# Nanobody substitutions against a DnaB-like protein from Acidobacteriota

Target sequence: MPTREEILATEAKVLQAMCAGTPEGTVWDQGMLLLGAYPFQDVIHQLIFDTLQEINTDLPAVIRQQLAARLTRKGFPAVDTEKFLAASVLAGEEAVALMKKLREWSRGEVRPDATVR

Starting nanobody sequence: QVQLQESGGGLVQAGGSLRLSCAASGSGFSINGAGWYRQAPGKQRELVAHSPIDGILYYADSVKGRFTISRDNAKNTVYLQMNSLKPEDTAVYYCNALIEDSSGRLTLYWGQGTQVTVSS

The target was a DNA helicase DnaB-like N-terminal domain-containing protein from unclassified Acidobacteriota, possibly just one domain of it. The site centered on a helical stretch from target Trp28 to Leu34. Target Gln53, Asn56, Asp58 and Leu59 lay toward the nanobody's framework and CDR2, while helical Glu93, Val96, Lys100 and Arg103 met CDR3 and CDR2.

All structures and effects on binding were computed, not measured. Residues are numbered sequentially along each chain, without an antibody numbering scheme. Each round made substitutions in the binder and was compared with the template, the best design up to that point.

## Round 1: P52F/N96F/R105L

Binder Pro52 in CDR2 rested against target Leu33. In CDR3, Asn96 hydrogen-bonded to target Asp29 and Arg105 formed a salt bridge with target Glu93. The substitutions were computed to be strongly unfavorable, and no reliable binding mode emerged. Hydrophobic side chains could not have replaced either polar interaction, though no single substitution could be blamed.

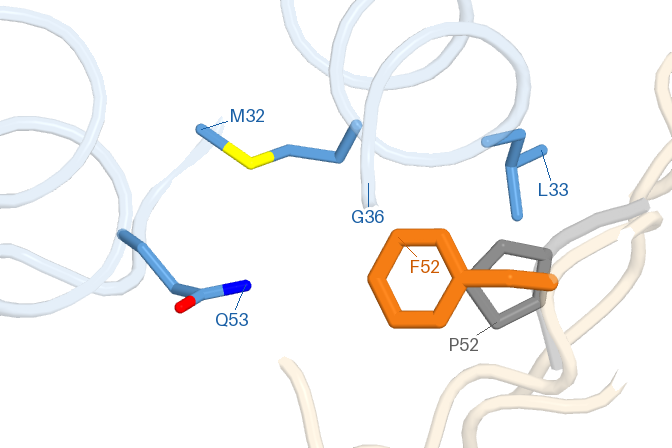
P52F overlaid on the template's pose near target Met32, Leu33, Gly36 and Gln53, with the old side chain gray, the new one orange and target residues blue. Each close-up shows one of several predicted models, with close polar atoms joined by dashes; the text follows the consensus of the predictions, so the two can differ.

## Round 2: R105K

Binder Arg105, the partner of target Glu93, became lysine. This was expected to reduce affinity. Lysine kept the salt bridge, but binder Asn96 lost its hydrogen bond to target Asp29, and binder Leu98 left target Gln30. Keeping the charge was apparently not enough to keep CDR3 seated as before.

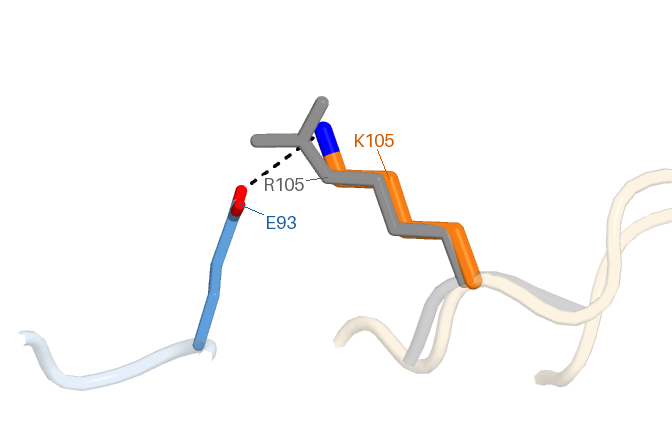
R105K beside target Glu93.

## Round 3: G33A/L57N/R105Y

Binder Gly33 in CDR1 grazed target Leu33, Leu57 in CDR2 had no consistent contact, and Arg105 paired with target Glu93. The combination was predicted to destabilize the complex severely, leaving its arrangement uncertain. Loss of the positive charge and crowding at position 33 were both plausible causes.

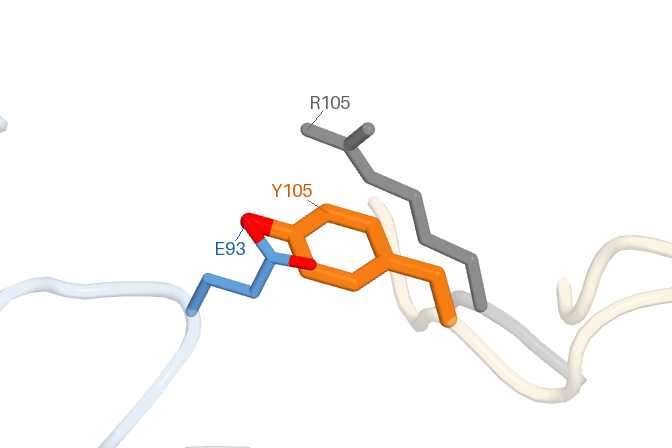
R105Y near target Glu93, overlaid on the template's pose.

## Round 4: D54E/L106M

Binder Asp54 in CDR2 lightly touched target Ala37 and Arg103, while Leu106 in CDR3 packed against target Leu34 and Val96. A large reduction in affinity was expected, and the variant could not be placed with confidence. Both substitutions preserved chemical class, so side-chain length or shape may have mattered at one or both positions.

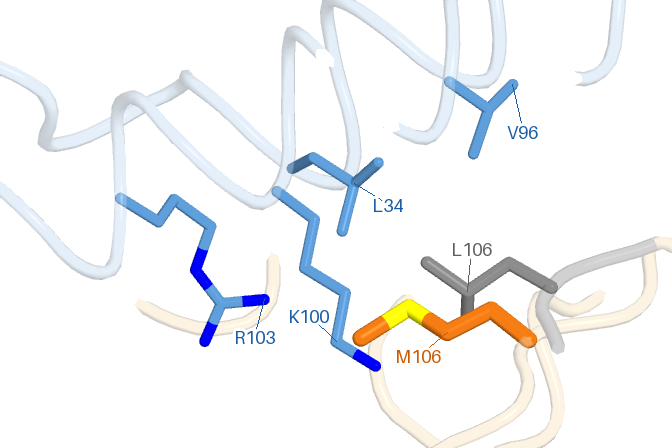
L106M among target Leu34, Val96, Lys100 and Arg103.

## Round 5: L57N

Binder Leu57, which made no lasting contact with the target, became asparagine. The substitution was computed to be unfavorable. Asn57 also stayed clear of the target, yet binder Tyr37 and Asn96 lost their respective packing and hydrogen bond with target Asp29, and binder Ile53 left target Leu34. The effect was presumably indirect.

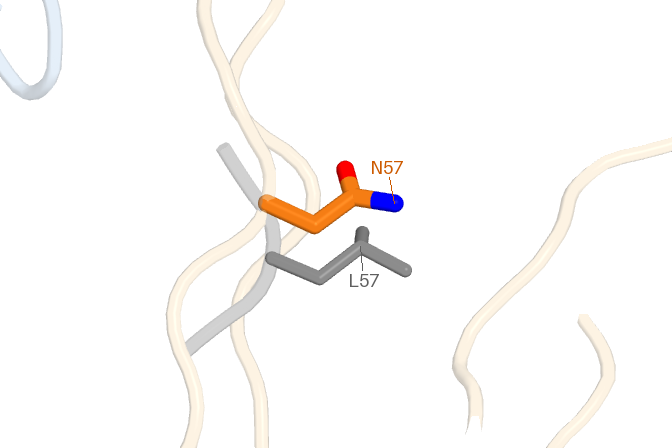
L57N, with no target residue close enough to be drawn.

## Round 6: H50E/R105P/L106I

Binder His50 in CDR2 lay against target Met32 and Leu33, Arg105 paired with target Glu93, and Leu106 covered target Leu34 and Val96. These substitutions were predicted to be highly destabilizing, and no dependable complex was obtained. Glutamate would have brought charge against hydrophobic residues, while proline removed a salt bridge and may have distorted CDR3.

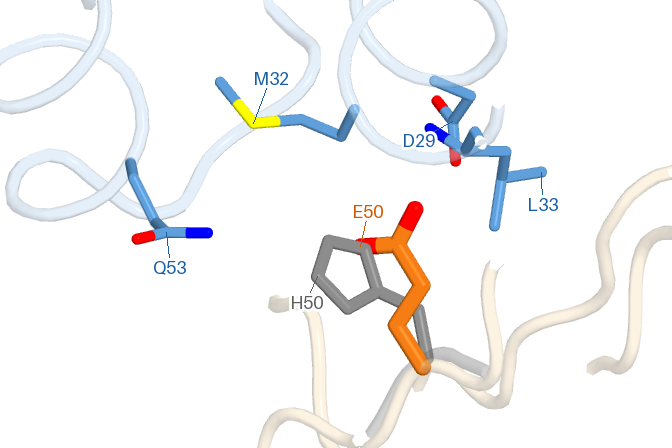
H50E overlaid on the template's pose near target Asp29, Met32, Leu33 and Gln53.

## Round 7: G33M

Binder Gly33, in marginal contact with target Leu33, was replaced by methionine. This alone was expected to reduce affinity sharply, and the binding mode became uncertain. Glycine probably left room for the target helix, or allowed a CDR1 backbone shape that larger residues could not adopt.

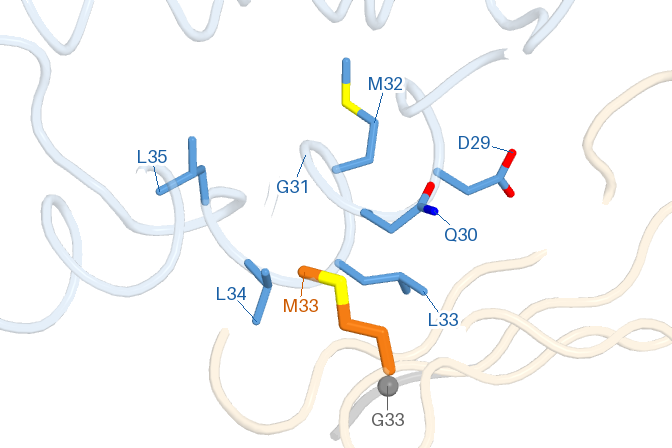
G33M overlaid on the template's pose beside target residues Asp29 through Leu35.

## Round 8: P52E/G104M

Binder Pro52 contacted target Leu33, and the backbone of Gly104 in CDR3 hydrogen-bonded to target Lys100. The pair was computed to be unfavorable.

Glu52 hydrogen-bonded to the backbone of target Gly36 and Ala37, and binder Arg45 and Trp110 gained contacts with target Asp29. However, Met104 made no steady contact, and binder Ile53 lost both its backbone bond to target Leu33 and its packing on target Leu34 and Arg103. The new interactions seemingly did not make up for those losses.

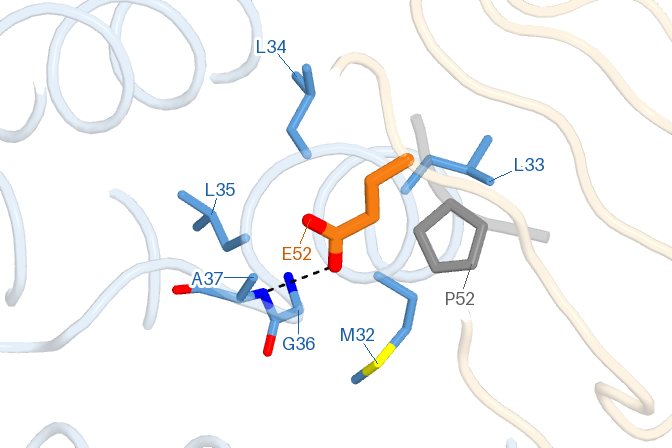
P52E beside target residues Met32 through Ala37.

## Round 9: G28S/P52N/R105K

Binder Gly28 in CDR1 had no regular target contact, Pro52 leaned on target Leu33, and Arg105 paired with target Glu93. Together, the substitutions were predicted to stabilize the complex, and the variant became the template.

Ser28 stayed off the target, Asn52 kept the Leu33 contact, Lys105 only brushed Glu93, and binder Leu98 left target Gln30. These changes did not explain the gain. Since R105K alone had been unfavorable, the benefit probably involved G28S, P52N or their interplay with it.

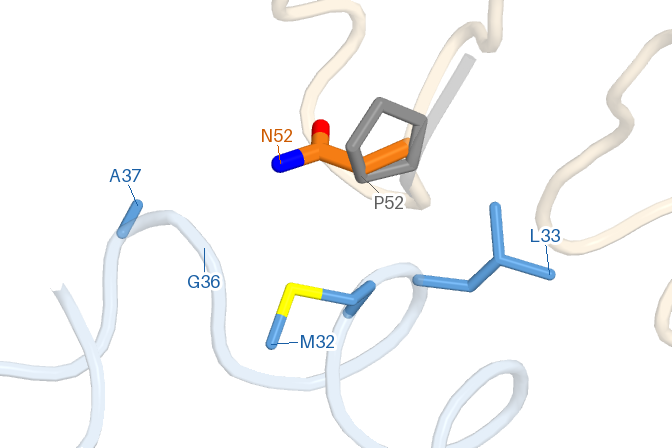
P52N near target Met32, Leu33, Gly36 and Ala37.

## Round 10: S51G/D54S

Binder Ser51 in CDR2 just reached target Leu33, and Asp54 now formed a salt bridge with target Arg103. The substitutions were expected to reduce affinity greatly, with no trustworthy pose remaining. Serine removed the charge facing Arg103, and glycine may have loosened CDR2.

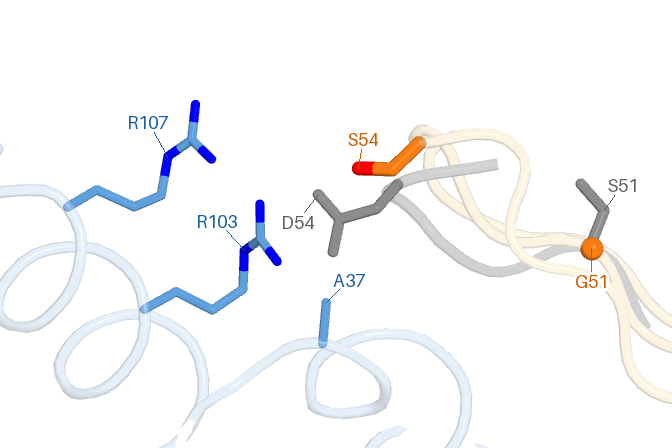
D54S and S51G overlaid on the template's pose near target Ala37, Arg103 and Arg107.

## Round 11: I53V/L98F/L106D

Binder Ile53 made a backbone hydrogen bond to target Leu33 and packed against target Leu34 and Arg103. Binder Leu98 touched target Leu33 and Leu34, and Leu106 touched target Leu34 and Val96. The set was computed to be very unfavorable and gave no well-defined complex. All three substitutions altered the packing around Leu34, where an aspartate would be especially costly to bury, though its effect was not isolated.

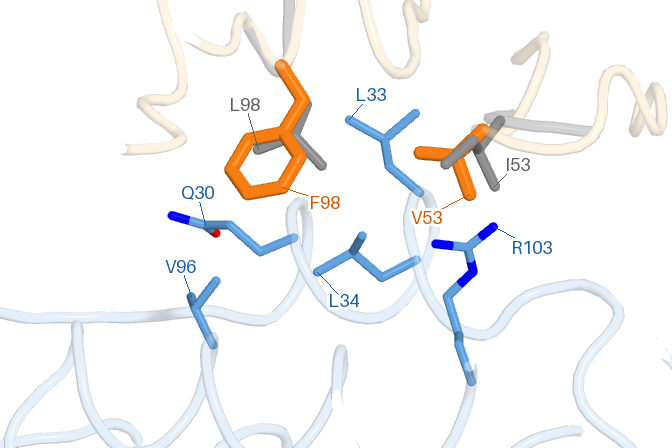
L98F and I53V near target Gln30, Leu33, Leu34, Val96 and Arg103.

## Round 12: D54H/L108W

Binder Asp54 paired with target Arg103, and Leu108 in CDR3 lay against target Asp29 and Gln30. Marked destabilization was predicted, and the nanobody's placement was unresolved. Histidine gave up the negative charge, and tryptophan may have been too bulky beside the helix.

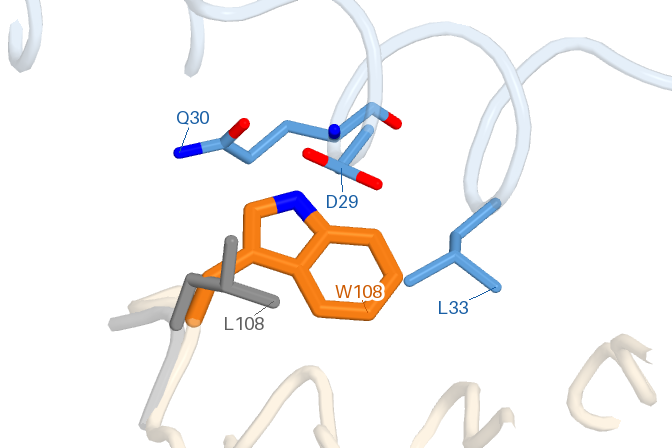
L108W overlaid on the template's pose near target Asp29, Gln30 and Leu33.

## Round 13: N32D/L57N

Neither binder Asn32 in CDR1 nor Leu57 in CDR2 contacted the target consistently. Replacing both was expected to enhance affinity, and the pair was carried forward.

Asp32 formed a salt bridge with target Arg103, while Asn57 remained out of contact. Binder Lys105 and Trp110 gained packing on target Glu93 and Asp29, respectively. Binder Arg45 lost its bridge to target Asp58, and binder Asn52 and Ile53 lost their respective packing and backbone bond with target Leu33. The added acid was the likelier source of the gain, since L57N alone had been unfavorable, albeit on an earlier template.

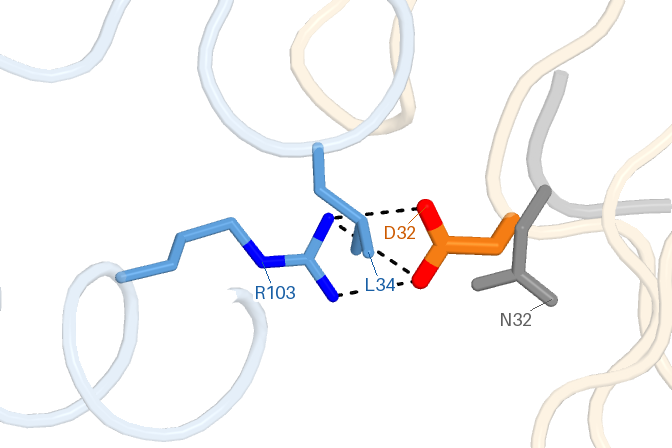
N32D near target Leu34 and Arg103.

## Round 14: Y58Q

Binder Tyr58 in CDR2, which packed against target Gln53, became glutamine. The substitution was computed to be essentially neutral and was not kept. Gln58 made only a glancing contact with Gln53. Among other shifts, binder Arg45 regained its bridge to target Asp58, while binder Asp32 lost its bridge to target Arg103. Gains and losses appeared to cancel, suggesting that the tyrosine ring was dispensable.

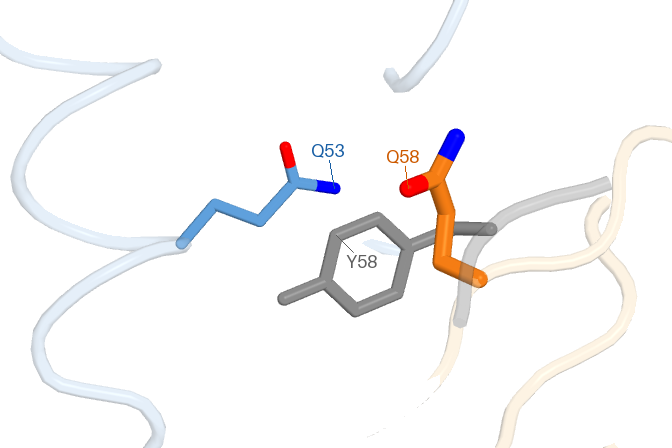
Y58Q beside target Gln53.

## Round 15: D32T/S51Y/L98G

Binder Asp32 paired with target Arg103, Ser51 had no steady contact, and Leu98 covered target Leu33 and Leu34. A steep drop in affinity was expected, and no convincing pose was found. The variant lacked both an acid and a central hydrophobic side chain, and tyrosine may have crowded CDR2.

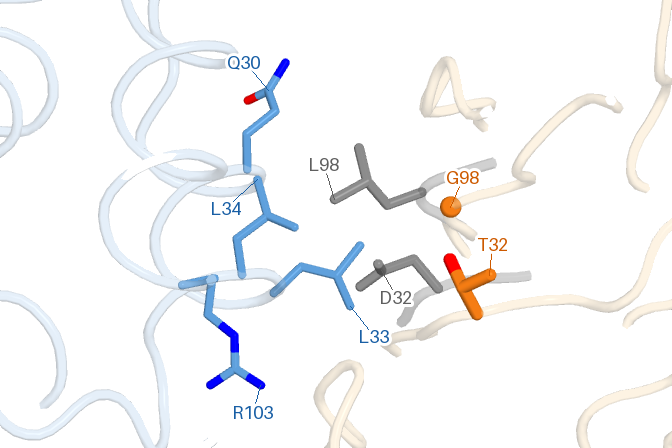
L98G and D32T near target Gln30, Leu33, Leu34 and Arg103.

## Round 16: G33L

Binder Gly33, still at the edge of target Leu33, became leucine. This was predicted to destabilize the complex greatly, with no reliable binding mode. As with methionine, the likely problem was too little space for a side chain or a backbone that required glycine.

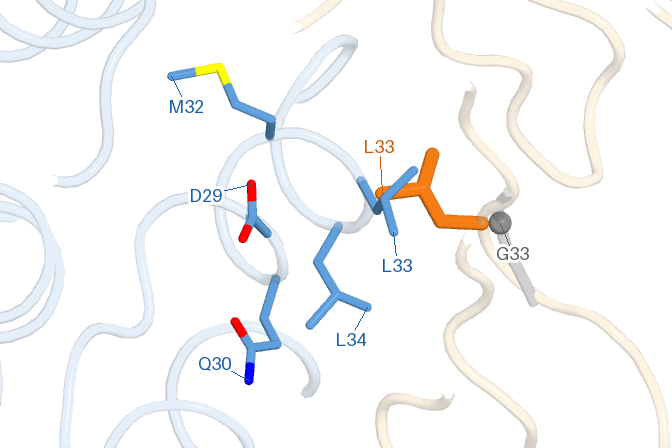
G33L overlaid on the template's pose near target Asp29, Gln30, Met32, Leu33 and Leu34.

## Round 17: Y58H

Binder Tyr58, resting on target Gln53, became histidine. The substitution was computed to be favorable and entered the template.

His58 retained the Gln53 packing and added a hydrogen bond to target Asn56. In the binder framework, Tyr37 and Arg45 engaged target Asp58, and Leu47 packed on target Asn56. Binder Asp32 and Asp54 lost bridges to target Arg103 and Arg107, respectively, and binder Ile56 eased off target Ala37. The smaller polar ring probably succeeded by combining packing with hydrogen bonding, which glutamine had not done.

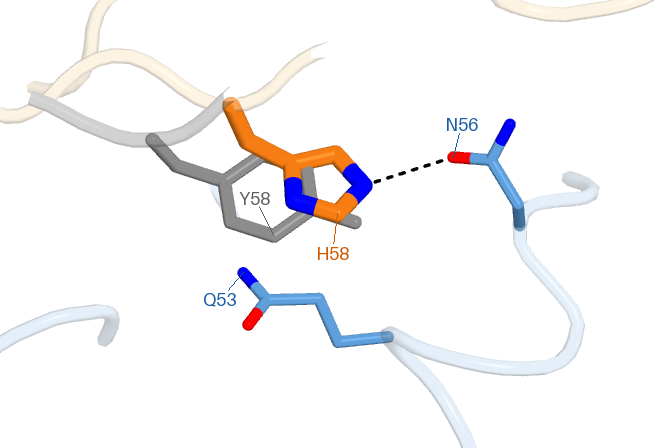
Y58H beside target Gln53 and Asn56.

## Round 18: I53T/I56T/L98S

Binder Ile53 bonded to the backbone of target Leu33 and packed against target Leu34 and Arg103. Binder Ile56 skimmed target Ala37, and Leu98 contacted target Gln30, Leu33 and Leu34. The substitutions were expected to reduce affinity drastically, and the complex was poorly defined. Small hydroxyl-bearing side chains probably covered the target's leucines inadequately.

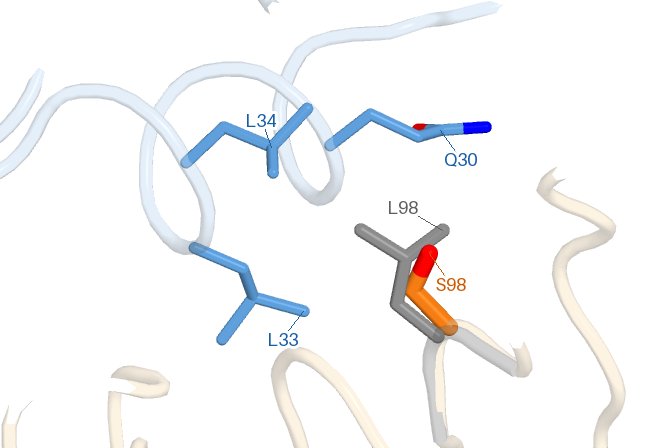
L98S overlaid on the template's pose near target Gln30, Leu33 and Leu34.

## The resulting design

The best design came from round 17 and carried G28S/N32D/P52N/L57N/Y58H/R105K. Its modelled interface was confident, and its predicted binding was far better than that of the starting nanobody.

Final sequence: QVQLQESGGGLVQAGGSLRLSCAASGSSFSIDGAGWYRQAPGKQRELVAHSNIDGINHYADSVKGRFTISRDNAKNTVYLQMNSLKPEDTAVYYCNALIEDSSGKLTLYWGQGTQVTVSS

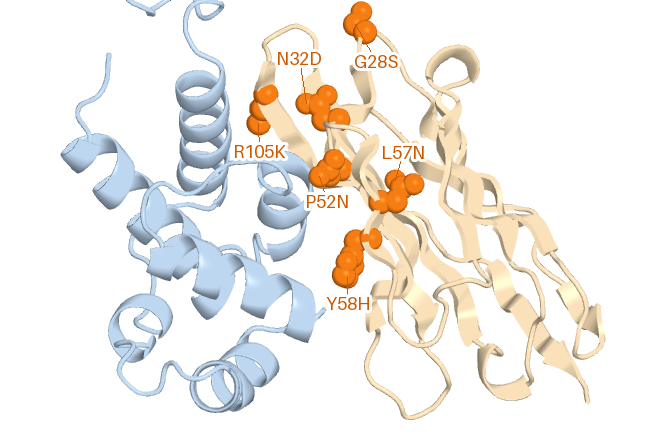
The final complex, with the target pale blue, the binder pale orange and side chains that differ from the start shown as orange spheres.

## What the predictions favored at this site

The predictions favored aliphatic cover for target Leu33, Leu34 and Val96, supplied by binder Ile53, Leu98 and Leu106. Binder His50 and Asn52 also packed on Leu33, and the Ile53 backbone hydrogen-bonded to it. Binder Leu108 lay over target Asp29 and Gln30. Every variant that altered Ile53 or these leucines was strongly unfavorable, though each included other substitutions.

Around this core, the models favored complementary polar groups. Binder Tyr37 and Asn96 hydrogen-bonded to target Asp29, and binder Arg45 and Lys105 paired with target Asp58 and Glu93, respectively. Binder Glu100 and the Gly104 backbone engaged target Lys100, while binder Asp54 paired with target Arg103. The bridge from binder Asp32 did not persist in the final model. Histidine at binder position 58, facing target Gln53 and Asn56, was the only substitution computed to be favorable on its own.

The clearest thing to avoid was a large side chain in place of binder Gly33. Evidence from combined substitutions also argued against removing the charges at binder positions 54 and 105, or putting polar residues in place of the aliphatic ones around target Leu34.